Target, the Hpt domain-containing protein of Neorhodopirellula lusitana: MTDEMVQRFSVALARLAGDEDLLIAMATMVTDDAPEVIVRLEQQLEQTEMEEAAASAHKLKGMLSTFETDSPVAELEEVVHAARGGNSRQASESFQACRAPIHELLREIAALKN

Starting design, a 75-residue minibinder: SSRLVRKLLKYLERIGEERLEEISEEDVEFAVRFIIRYLPPEELERVEEVVEKYEDIGEVFIELIKILEEYARSQ

In silico complex, binder last:
């Protein structure tokens, strides 16, 4: 890992007792699986499948929480809450607000594998 | 690899010692995903049984630790 990566993920690394190998294993799992979850979430939001969307957003939040607990990951809770409440407009708007930052976070996580 | 499993086990045990009553669904889901990816497929059936049998998130978490402990010990 580069010095820049260590600084970016210093909190996540500390939660793992400094274990870089474990962090990289987690990065591998997340980068392999998260893109499919995002596609599924987007489809569920588009099709107004709110129970399914809540589950997908919750899963995505859980996957990313190893690496980041604040923004943009924290905003997925807003998506979960809106979807559980059946508010399809709010659920979609909340996800659109955090979508790009989530993809940026995934690119940063993917860099750990290099 | 058994090395990553032992590292994961040490991490999960530390979480259980420090904040068992605050264990979240995310903690459990992380453990499940790790087991599915790095342990043999027969452990998946055992994971499914644990998740279906126990309603308390802390109990599920403890049982997942046991699955990892037993696997690490057998290696």
């Amino acid at each position: 890992m580069t010095d820049e990566m260590v600084q970016r993920f210093s909190v996540a690394l500390a939660r793992l007792a400094g274990d870089e190998d474990l962090l990289i294993a987690m990065a591998t799992m997340v980068t392999d699986d998260a893109p499919e979850v995002i596609v599924r979430l987007e489809q569920q939001l588009e099709q107004t499948e709110m129970e399914e969307a809540a589950a997908s957003a919750h899963k995505l939040k859980g996957m990313l929480s190893t690496f980041e607990t604040d923004s943009p990951v924290a905003e997925l809770e807003e998506v979960v809450h809106a979807a559980r409440g059946g508010n399809s407009r709010q659920a979609s708007e909340s996800f659109q607000a955090c979508r790009a930052p989530i993809h940026e976070l995934l690119r940063e996580i993917a860099a750990l594998k290099n | 690899s058994s090395r990553l499993v032992r590292k994961l086990l040490k991490y999960l045990e530390r979480i259980g010692e420090e904040r068992l009553e605050e264990i979240s669904e995310e903690d459990v889901e992380f453990a499940v995903r790790f087991i599915i990816r790095y342990l043999p497929p027969e452990e998946l059936e055992r994971v499914e049984e644990v998740v279906e049998k126990y309603e308390d998130i802390g109990e599920v978490f403890i049982e997942l630790i046991k699955i990892l402990e037993e696997y690490a010990r057998s290696q």

The site is mostly helical. Target Leu16, Leu22, Ala25, Met26 and Met29 offer a hydrophobic surface, with acidic Asp19, Asp21, Asp32 and Asp33 nearby, while the target stretch from His58 to Thr66 is more polar. The binder meets the site with helices 1 and 2. Each mutant is built on the running best binder and compared with it. All structures and effects described here come from computation, and none has been checked by experiment.

## Mutant 1: position 38

Tyr38→Leu replaces a helix 2 ring that rests on target Ala25 and Met29. The mutation is predicted to be neutral and is not kept. Leu38 has no stable partner, but binder Phe34 reaches target Met26 and binder Arg37 pairs with target Asp33, which may compensate.

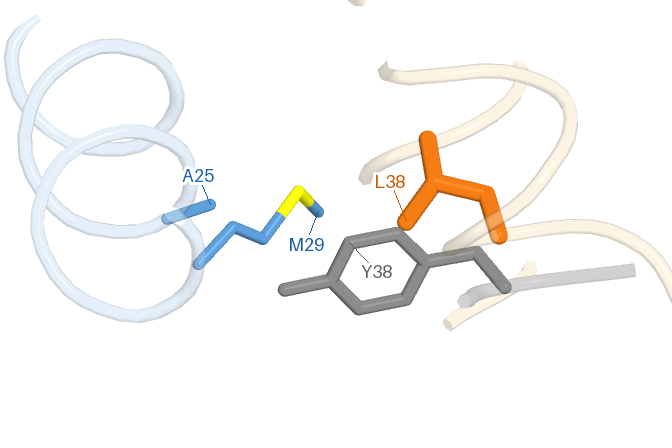
Tyr38→Leu beside target Ala25 and Met29, with the old side chain gray, the new one orange and target residues blue. Here and below, any dashes link polar atoms that lie close in one sampled model; the discussion ignores those that don't recur across predictions.

## Mutant 2: positions 11 and 29

Tyr11→His alters a helix 1 contact with target Leu16 and Leu22, and Glu29→Arg reverses a helix 2 charge that has no consistent partner. The mutant ranks lower. It cannot be placed reliably on the target, and neither mutation can be singled out.

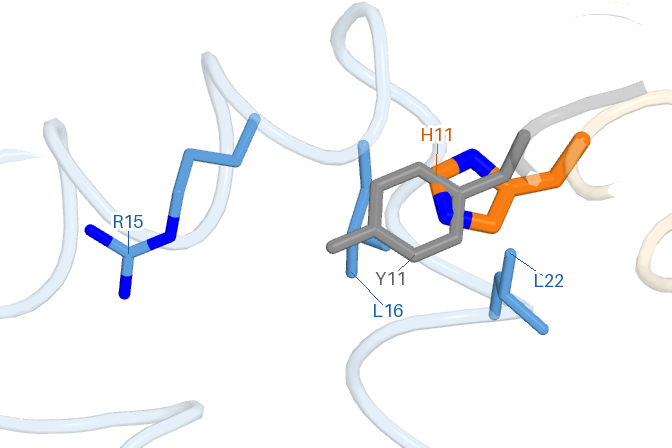
Tyr11→His near target Arg15, Leu16 and Leu22.

## Mutant 3: positions 7 and 34

Lys7→Leu changes a helix 1 residue salt-bridged to target Asp19 and Asp21, and Phe34→Asp a helix 2 ring lying on target Met29. The pair is predicted to be deleterious. No dependable binding mode emerges, perhaps because charge pairing is lost and a carboxylate faces hydrophobic surface.

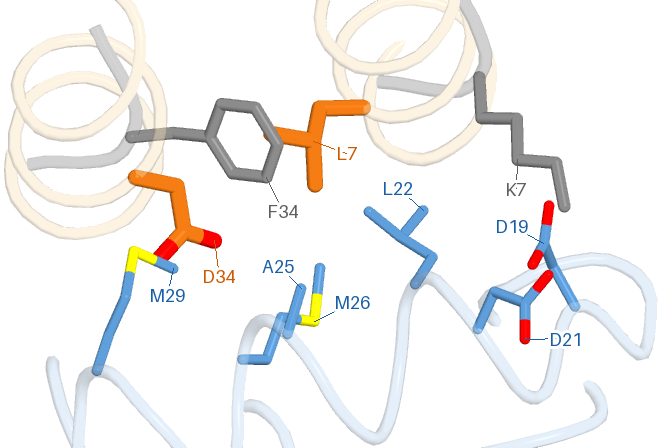
Lys7→Leu and Phe34→Asp laid onto the earlier pose, with target Asp19, Asp21 and Met29.

## Mutant 4: positions 3 and 37

Arg3→Glu comes with Arg37→Asn. Binder Arg3 grazes target Asp21, while binder Arg37 lies on target Met29 and pairs with target Asp32. The modelled interaction gets weaker and the placement becomes uncertain. Removing positive charge beside acidic residues is a plausible cause.

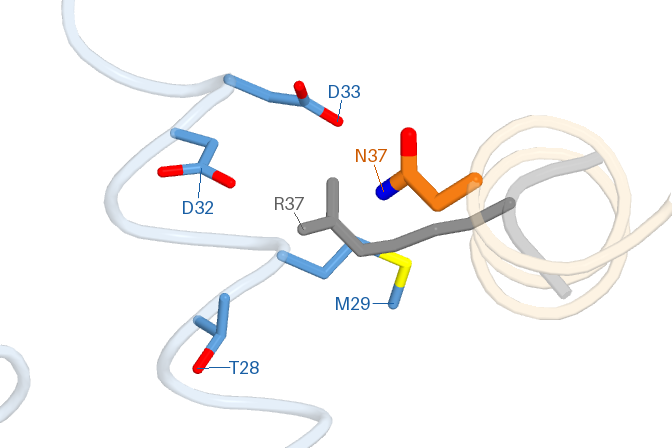
Arg37→Asn near target Met29, Asp32 and Asp33.

## Mutant 5: position 7

Lys7→Val replaces the partner of target Asp19 and Asp21. The ranking hardly moves, so lysine stays. The binder shifts, bringing its Val7 onto target Leu22 and its Leu8 onto target Ala25, and this packing may offset the lost salt bridges.

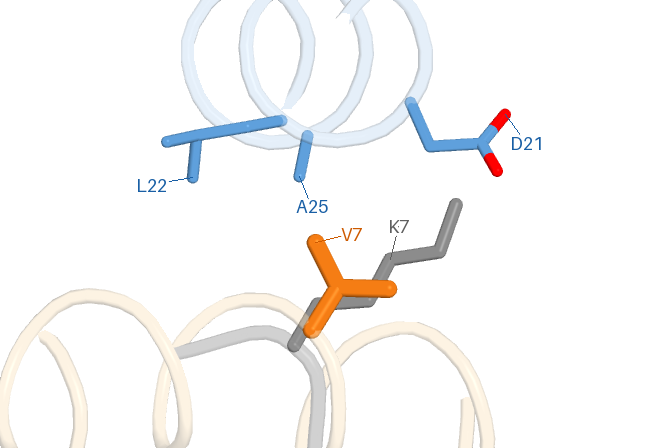
Lys7→Val near target Asp21, Leu22 and Ala25, with the old binder laid onto the new pose.

## Mutant 6: position 33

Arg33→Phe removes a helix 2 positive charge close to target Lys59. This mutant ranks lower, with no well-defined docking. Relieving repulsion might be expected to help, and the contacts do not explain the result.

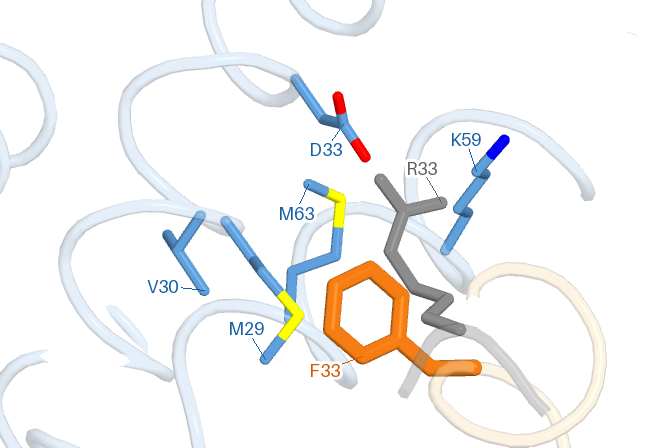
Arg33→Phe among target Met29, Val30, Asp33, Lys59 and Met63.

## Mutant 7: positions 11 and 36

Tyr11→His, at the contact with target Leu16 and Leu22, now accompanies Ile36→Arg, at a helix 2 position with no lasting contact. The pair is predicted to be beneficial and becomes the running best. His11 keeps both leucines and Arg36 finds no partner, leaving the gain unexplained. Glu29→Arg now looks the likelier problem in mutant 2.

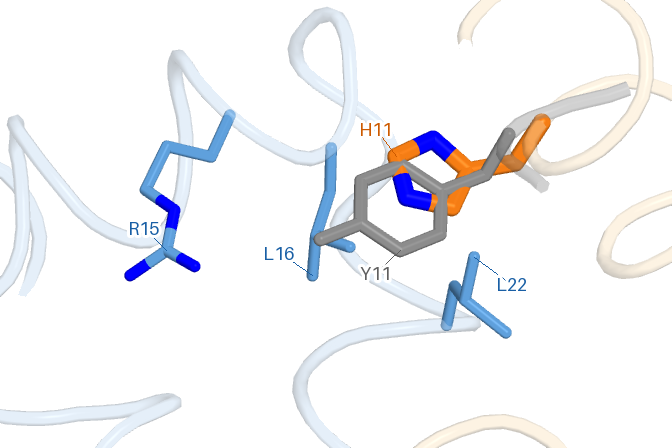
Tyr11→His beside target Arg15, Leu16 and Leu22.

## Mutant 8: positions 25 and 30

Glu25→Asp shortens a side chain hydrogen-bonded to target His58, and Phe30→Asn replaces a ring on target Met26. The modelled interaction gets stronger, and both helix 2 mutations are kept. Asp25 only brushes His58, while Asn30 lightly touches target Gly62, Met63, Ser65 and Thr66. A small amide may suit this polar stretch, though its effect is not isolated.

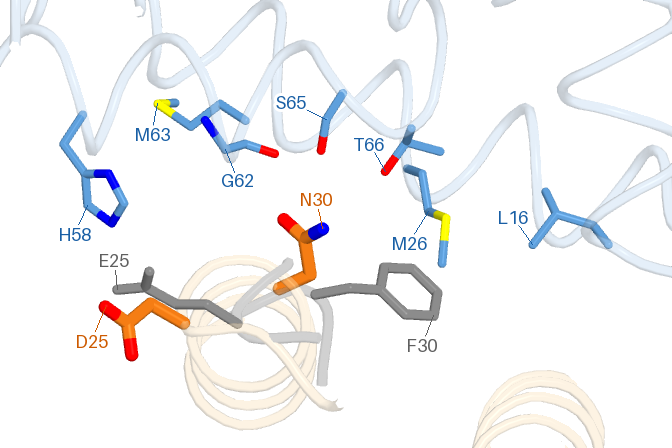
Phe30→Asn and Glu25→Asp with target Met26, His58, Gly62, Ser65 and Thr66.

## Mutant 9: positions 7 and 26

Lys7→Asp reverses the charge facing target Asp19 and Asp21, while Glu26→Leu replaces a helix 2 residue that pairs with target Lys61 and rests on target Gly62. The mutant ranks far lower. Leu26 lies against target His58 and Gly62, and Asp7 sits beside target Asp19. Repulsion there probably compounds the loss of salt bridges.

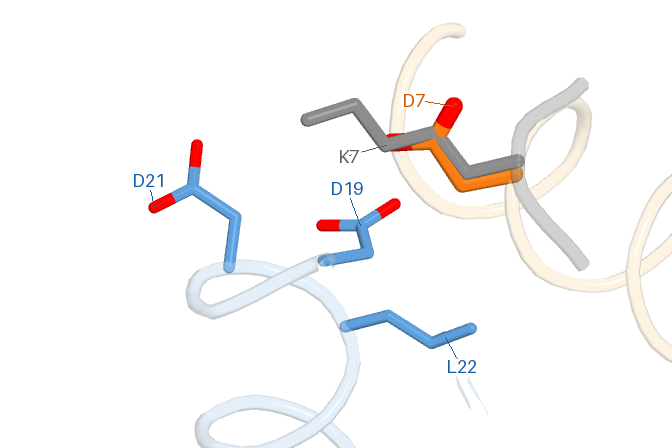
Lys7→Asp near target Asp19, Asp21 and Leu22.

## Mutant 10: position 34

Phe34→Leu puts a smaller side chain in place of the ring on target Met29. It is predicted to be deleterious. Leu34 touches target Met26 and Met29, but binder Leu8 loses target Leu22. The ring may fill this space better.

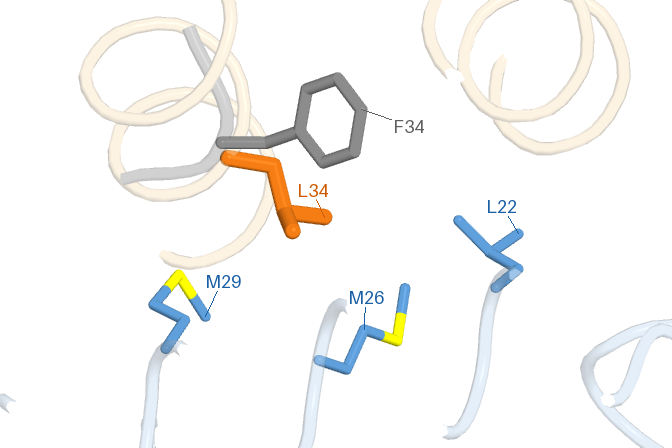
Phe34→Leu against target Leu22, Met26 and Met29.

## Mutant 11: positions 25 and 30

Asp25→Asn and Asn30→Phe change residues that skim target His58 and the surface around target Gly62, respectively. The modelled interaction gets weaker. Asn25 has no stable contact, Phe30 returns to target Met26, and binder Glu26 leaves target Gly62. This fits a preference for asparagine at 30, although the lost charge at 25 could also matter.

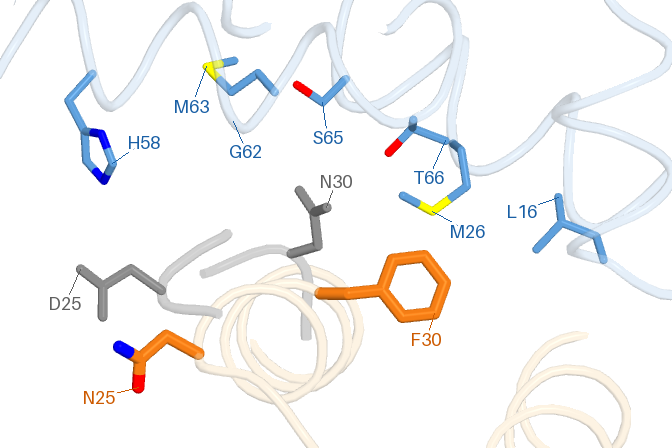
Asn30→Phe and Asp25→Asn with target Met26, His58 and Gly62.

## Mutant 12: positions 4 and 26

Leu4→Ile alters a helix 1 contact with target Leu22 and Ala25, and Glu26→Thr a contact with target Lys61 and Gly62. The predicted effect is neutral, and neither is kept. Both positions retain their packing. The salt bridge is lost, perhaps balanced by a new hydrogen bond from binder Asp25 to target His58.

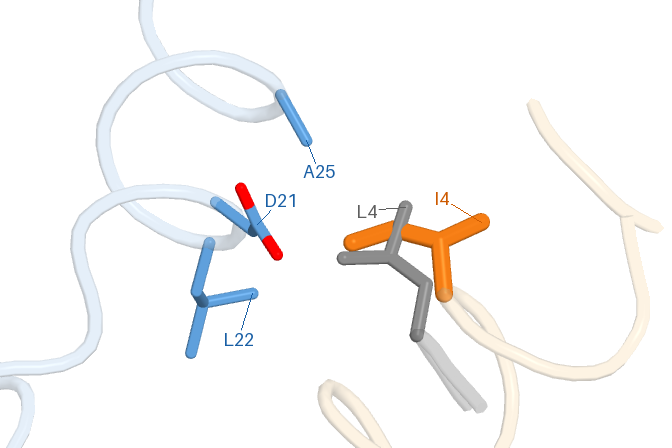
Leu4→Ile beside target Asp21, Leu22 and Ala25.

## Mutant 13: positions 26 and 33

Glu26→Asp shortens the partner of target Lys61, and Arg33→Gln replaces a side chain now resting on target Met63. Together they rank lower. Asp26 keeps the salt bridge but moves from target Gly62 to Ser65, and Gln33 touches target Lys59 and Met63. These contacts offer no clear reason for the drop.

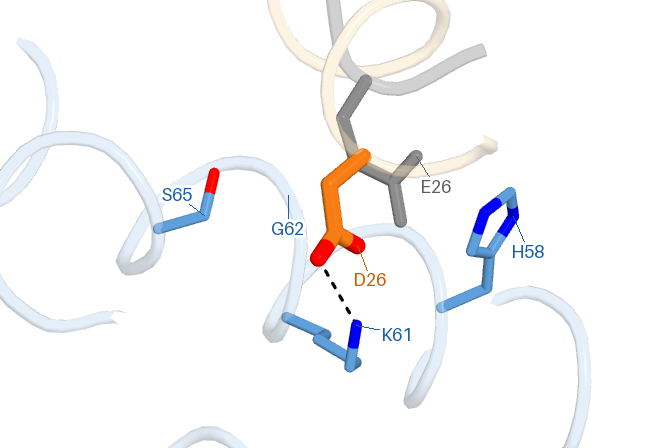
Glu26→Asp near target His58, Lys61, Gly62 and Ser65.

## Mutant 14: position 8

Leu8→Phe enlarges a helix 1 residue lying on target Leu22. The mutant ranks higher and becomes the running best. Phe8 keeps that partner and may cover it more fully. The gain comes even though binder Glu26 loses its salt bridge to target Lys61.

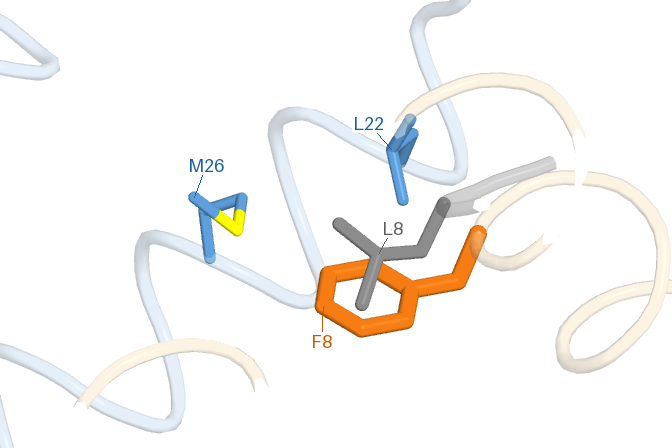
Leu8→Phe against target Leu22 and Met26.

## Mutant 15: positions 4 and 29

Leu4→Phe adds bulk at the contact with target Leu22 and Ala25, while Glu29→Leu replaces an acid now paired with target Lys59. The pair is predicted to be strongly deleterious, and no reliable complex emerges. Crowding at position 4, the lost charge pair, or both could be responsible.

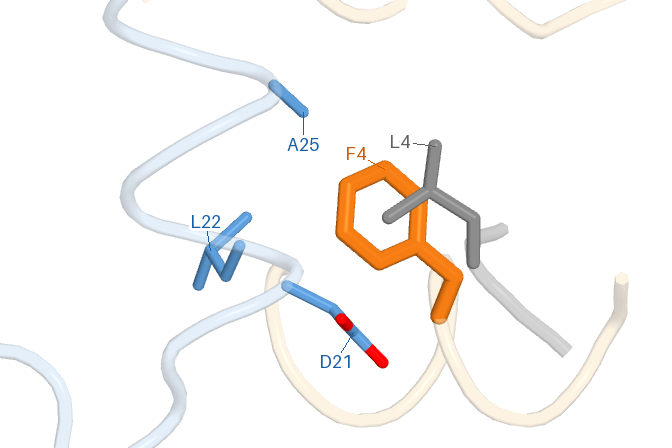
Leu4→Phe near target Asp21, Leu22 and Ala25.

## Mutant 16: positions 37 and 38

Arg37→Lys changes a residue that touches target Thr28 and pairs with target Asp32, and Tyr38→Leu replaces the ring on target Ala25 and Met29. The modelled interaction gets stronger, so both are carried forward. Both new side chains lie on Met29, and Lys37 pairs with target Asp33. Binder Glu26 regains target Lys61, and binder Asn30 hydrogen-bonds to the backbone of target Gly62, suggesting a better-seated helix 2.

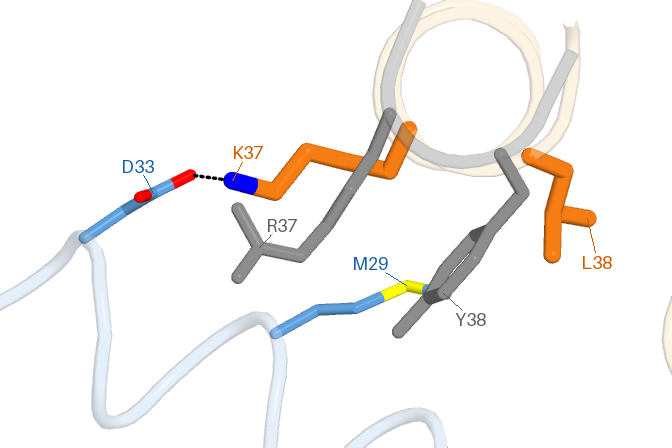
Arg37→Lys and Tyr38→Leu near target Met29 and Asp33, with the old binder laid onto the new pose.

## Mutant 17: positions 4 and 33

Leu4→Ile, at the contact with target Leu22 and Ala25, joins Arg33→Phe, at the contact with target Met63. The combination is predicted to be beneficial and becomes the running best. Ile4 keeps only Ala25, while Phe33 nestles among target Met29, Val30, Asp33 and Met63. The same ring ranks lower in mutant 6, so its value probably depends on the other mutations, possibly including Ile4.

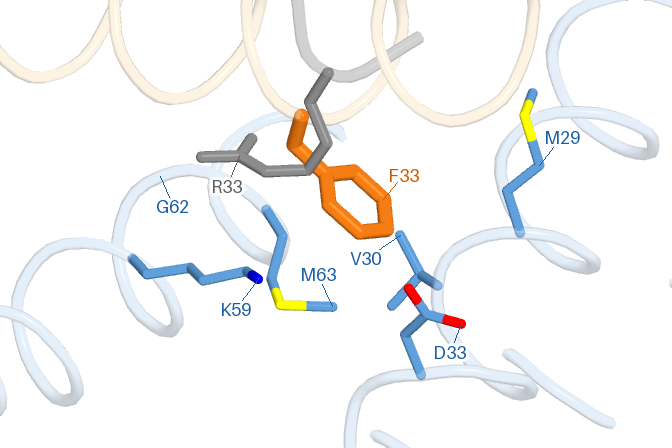
Arg33→Phe with target Met29, Val30, Asp33 and Met63.

## Mutant 18: positions 8 and 30

Phe8→Lys replaces a ring on target Leu22 and Met26, and Asn30→Arg an amide hydrogen-bonded to target Ser65, Thr66 and the Gly62 backbone. The mutant ranks lower. Lys8 reaches only Leu22, and Arg30 touches Thr66 but hydrogen-bonds only to Ser65. Long, charged side chains probably fit one or both spots poorly.

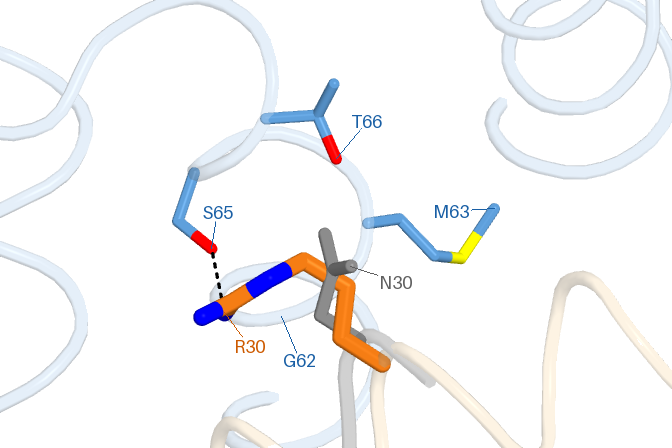
Asn30→Arg beside target Gly62, Met63, Ser65 and Thr66.

## Mutant 19: positions 4 and 34

Ile4→Phe enlarges the residue on target Ala25, and Phe34→Leu shrinks the one spanning target Met26, Met29 and Val30. The modelled interaction gets much weaker. Phe4 touches target Asp21, Leu22 and Ala25, but Leu34 keeps only Met26, and binder Glu26 nears the like charge of target Glu77. Lost packing at 34 likely contributes, and bulk at 4 may add to the cost.

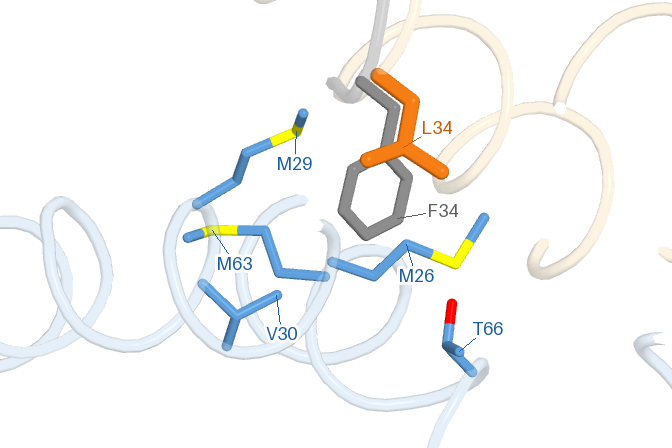
Phe34→Leu near target Met26, Met29 and Val30.

## The final design and what the target favors

The overall best is mutant 17, which ranks far higher than the start and has a confidently predicted interface: SSRIVRKFLKHLERIGEERLEEISDEDVENAVFFIRKLLPPEELERVEEVVEKYEDIGEVFIELIKILEEYARSQ

It carries Leu4→Ile, Leu8→Phe, Tyr11→His, Glu25→Asp, Phe30→Asn, Arg33→Phe, Ile36→Arg, Arg37→Lys and Tyr38→Leu.

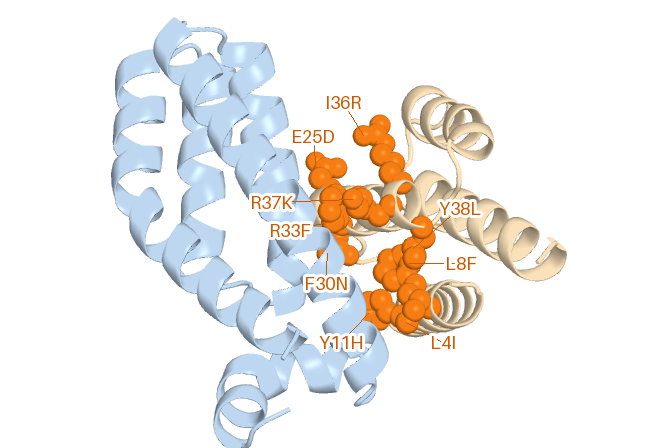
The final complex, with the target pale blue, the binder pale orange and side chains that differ from the start as orange spheres.

The predictions favor an aromatic core: binder Phe8 on target Leu22 and Met26, and binder Phe34 on target Met26, Met29 and Val30. Single mutations support phenylalanine over leucine at both. Binder Phe33 extends this core to target Met63, though it is favored only in the later background. Binder Ile4, His11 and Leu38 cover target Ala25, Leu16 and Met29, respectively.

Around the core, the predictions favor matching polar groups, on evidence mostly from paired mutations. Binder Lys7 and Lys37 pair with target Asp19 and Asp33, binder Glu26 and Glu29 sit by target Lys61 and Lys59, and the small amide of binder Asn30 hydrogen-bonds to target Gly62, Ser65 and Thr66. Some salt bridges appear dispensable when other contacts replace them. The rankings argue against an acid at binder position 7 or 34, a charge at 8, a large side chain at 30, phenylalanine at 4, and giving up the glutamate at 29.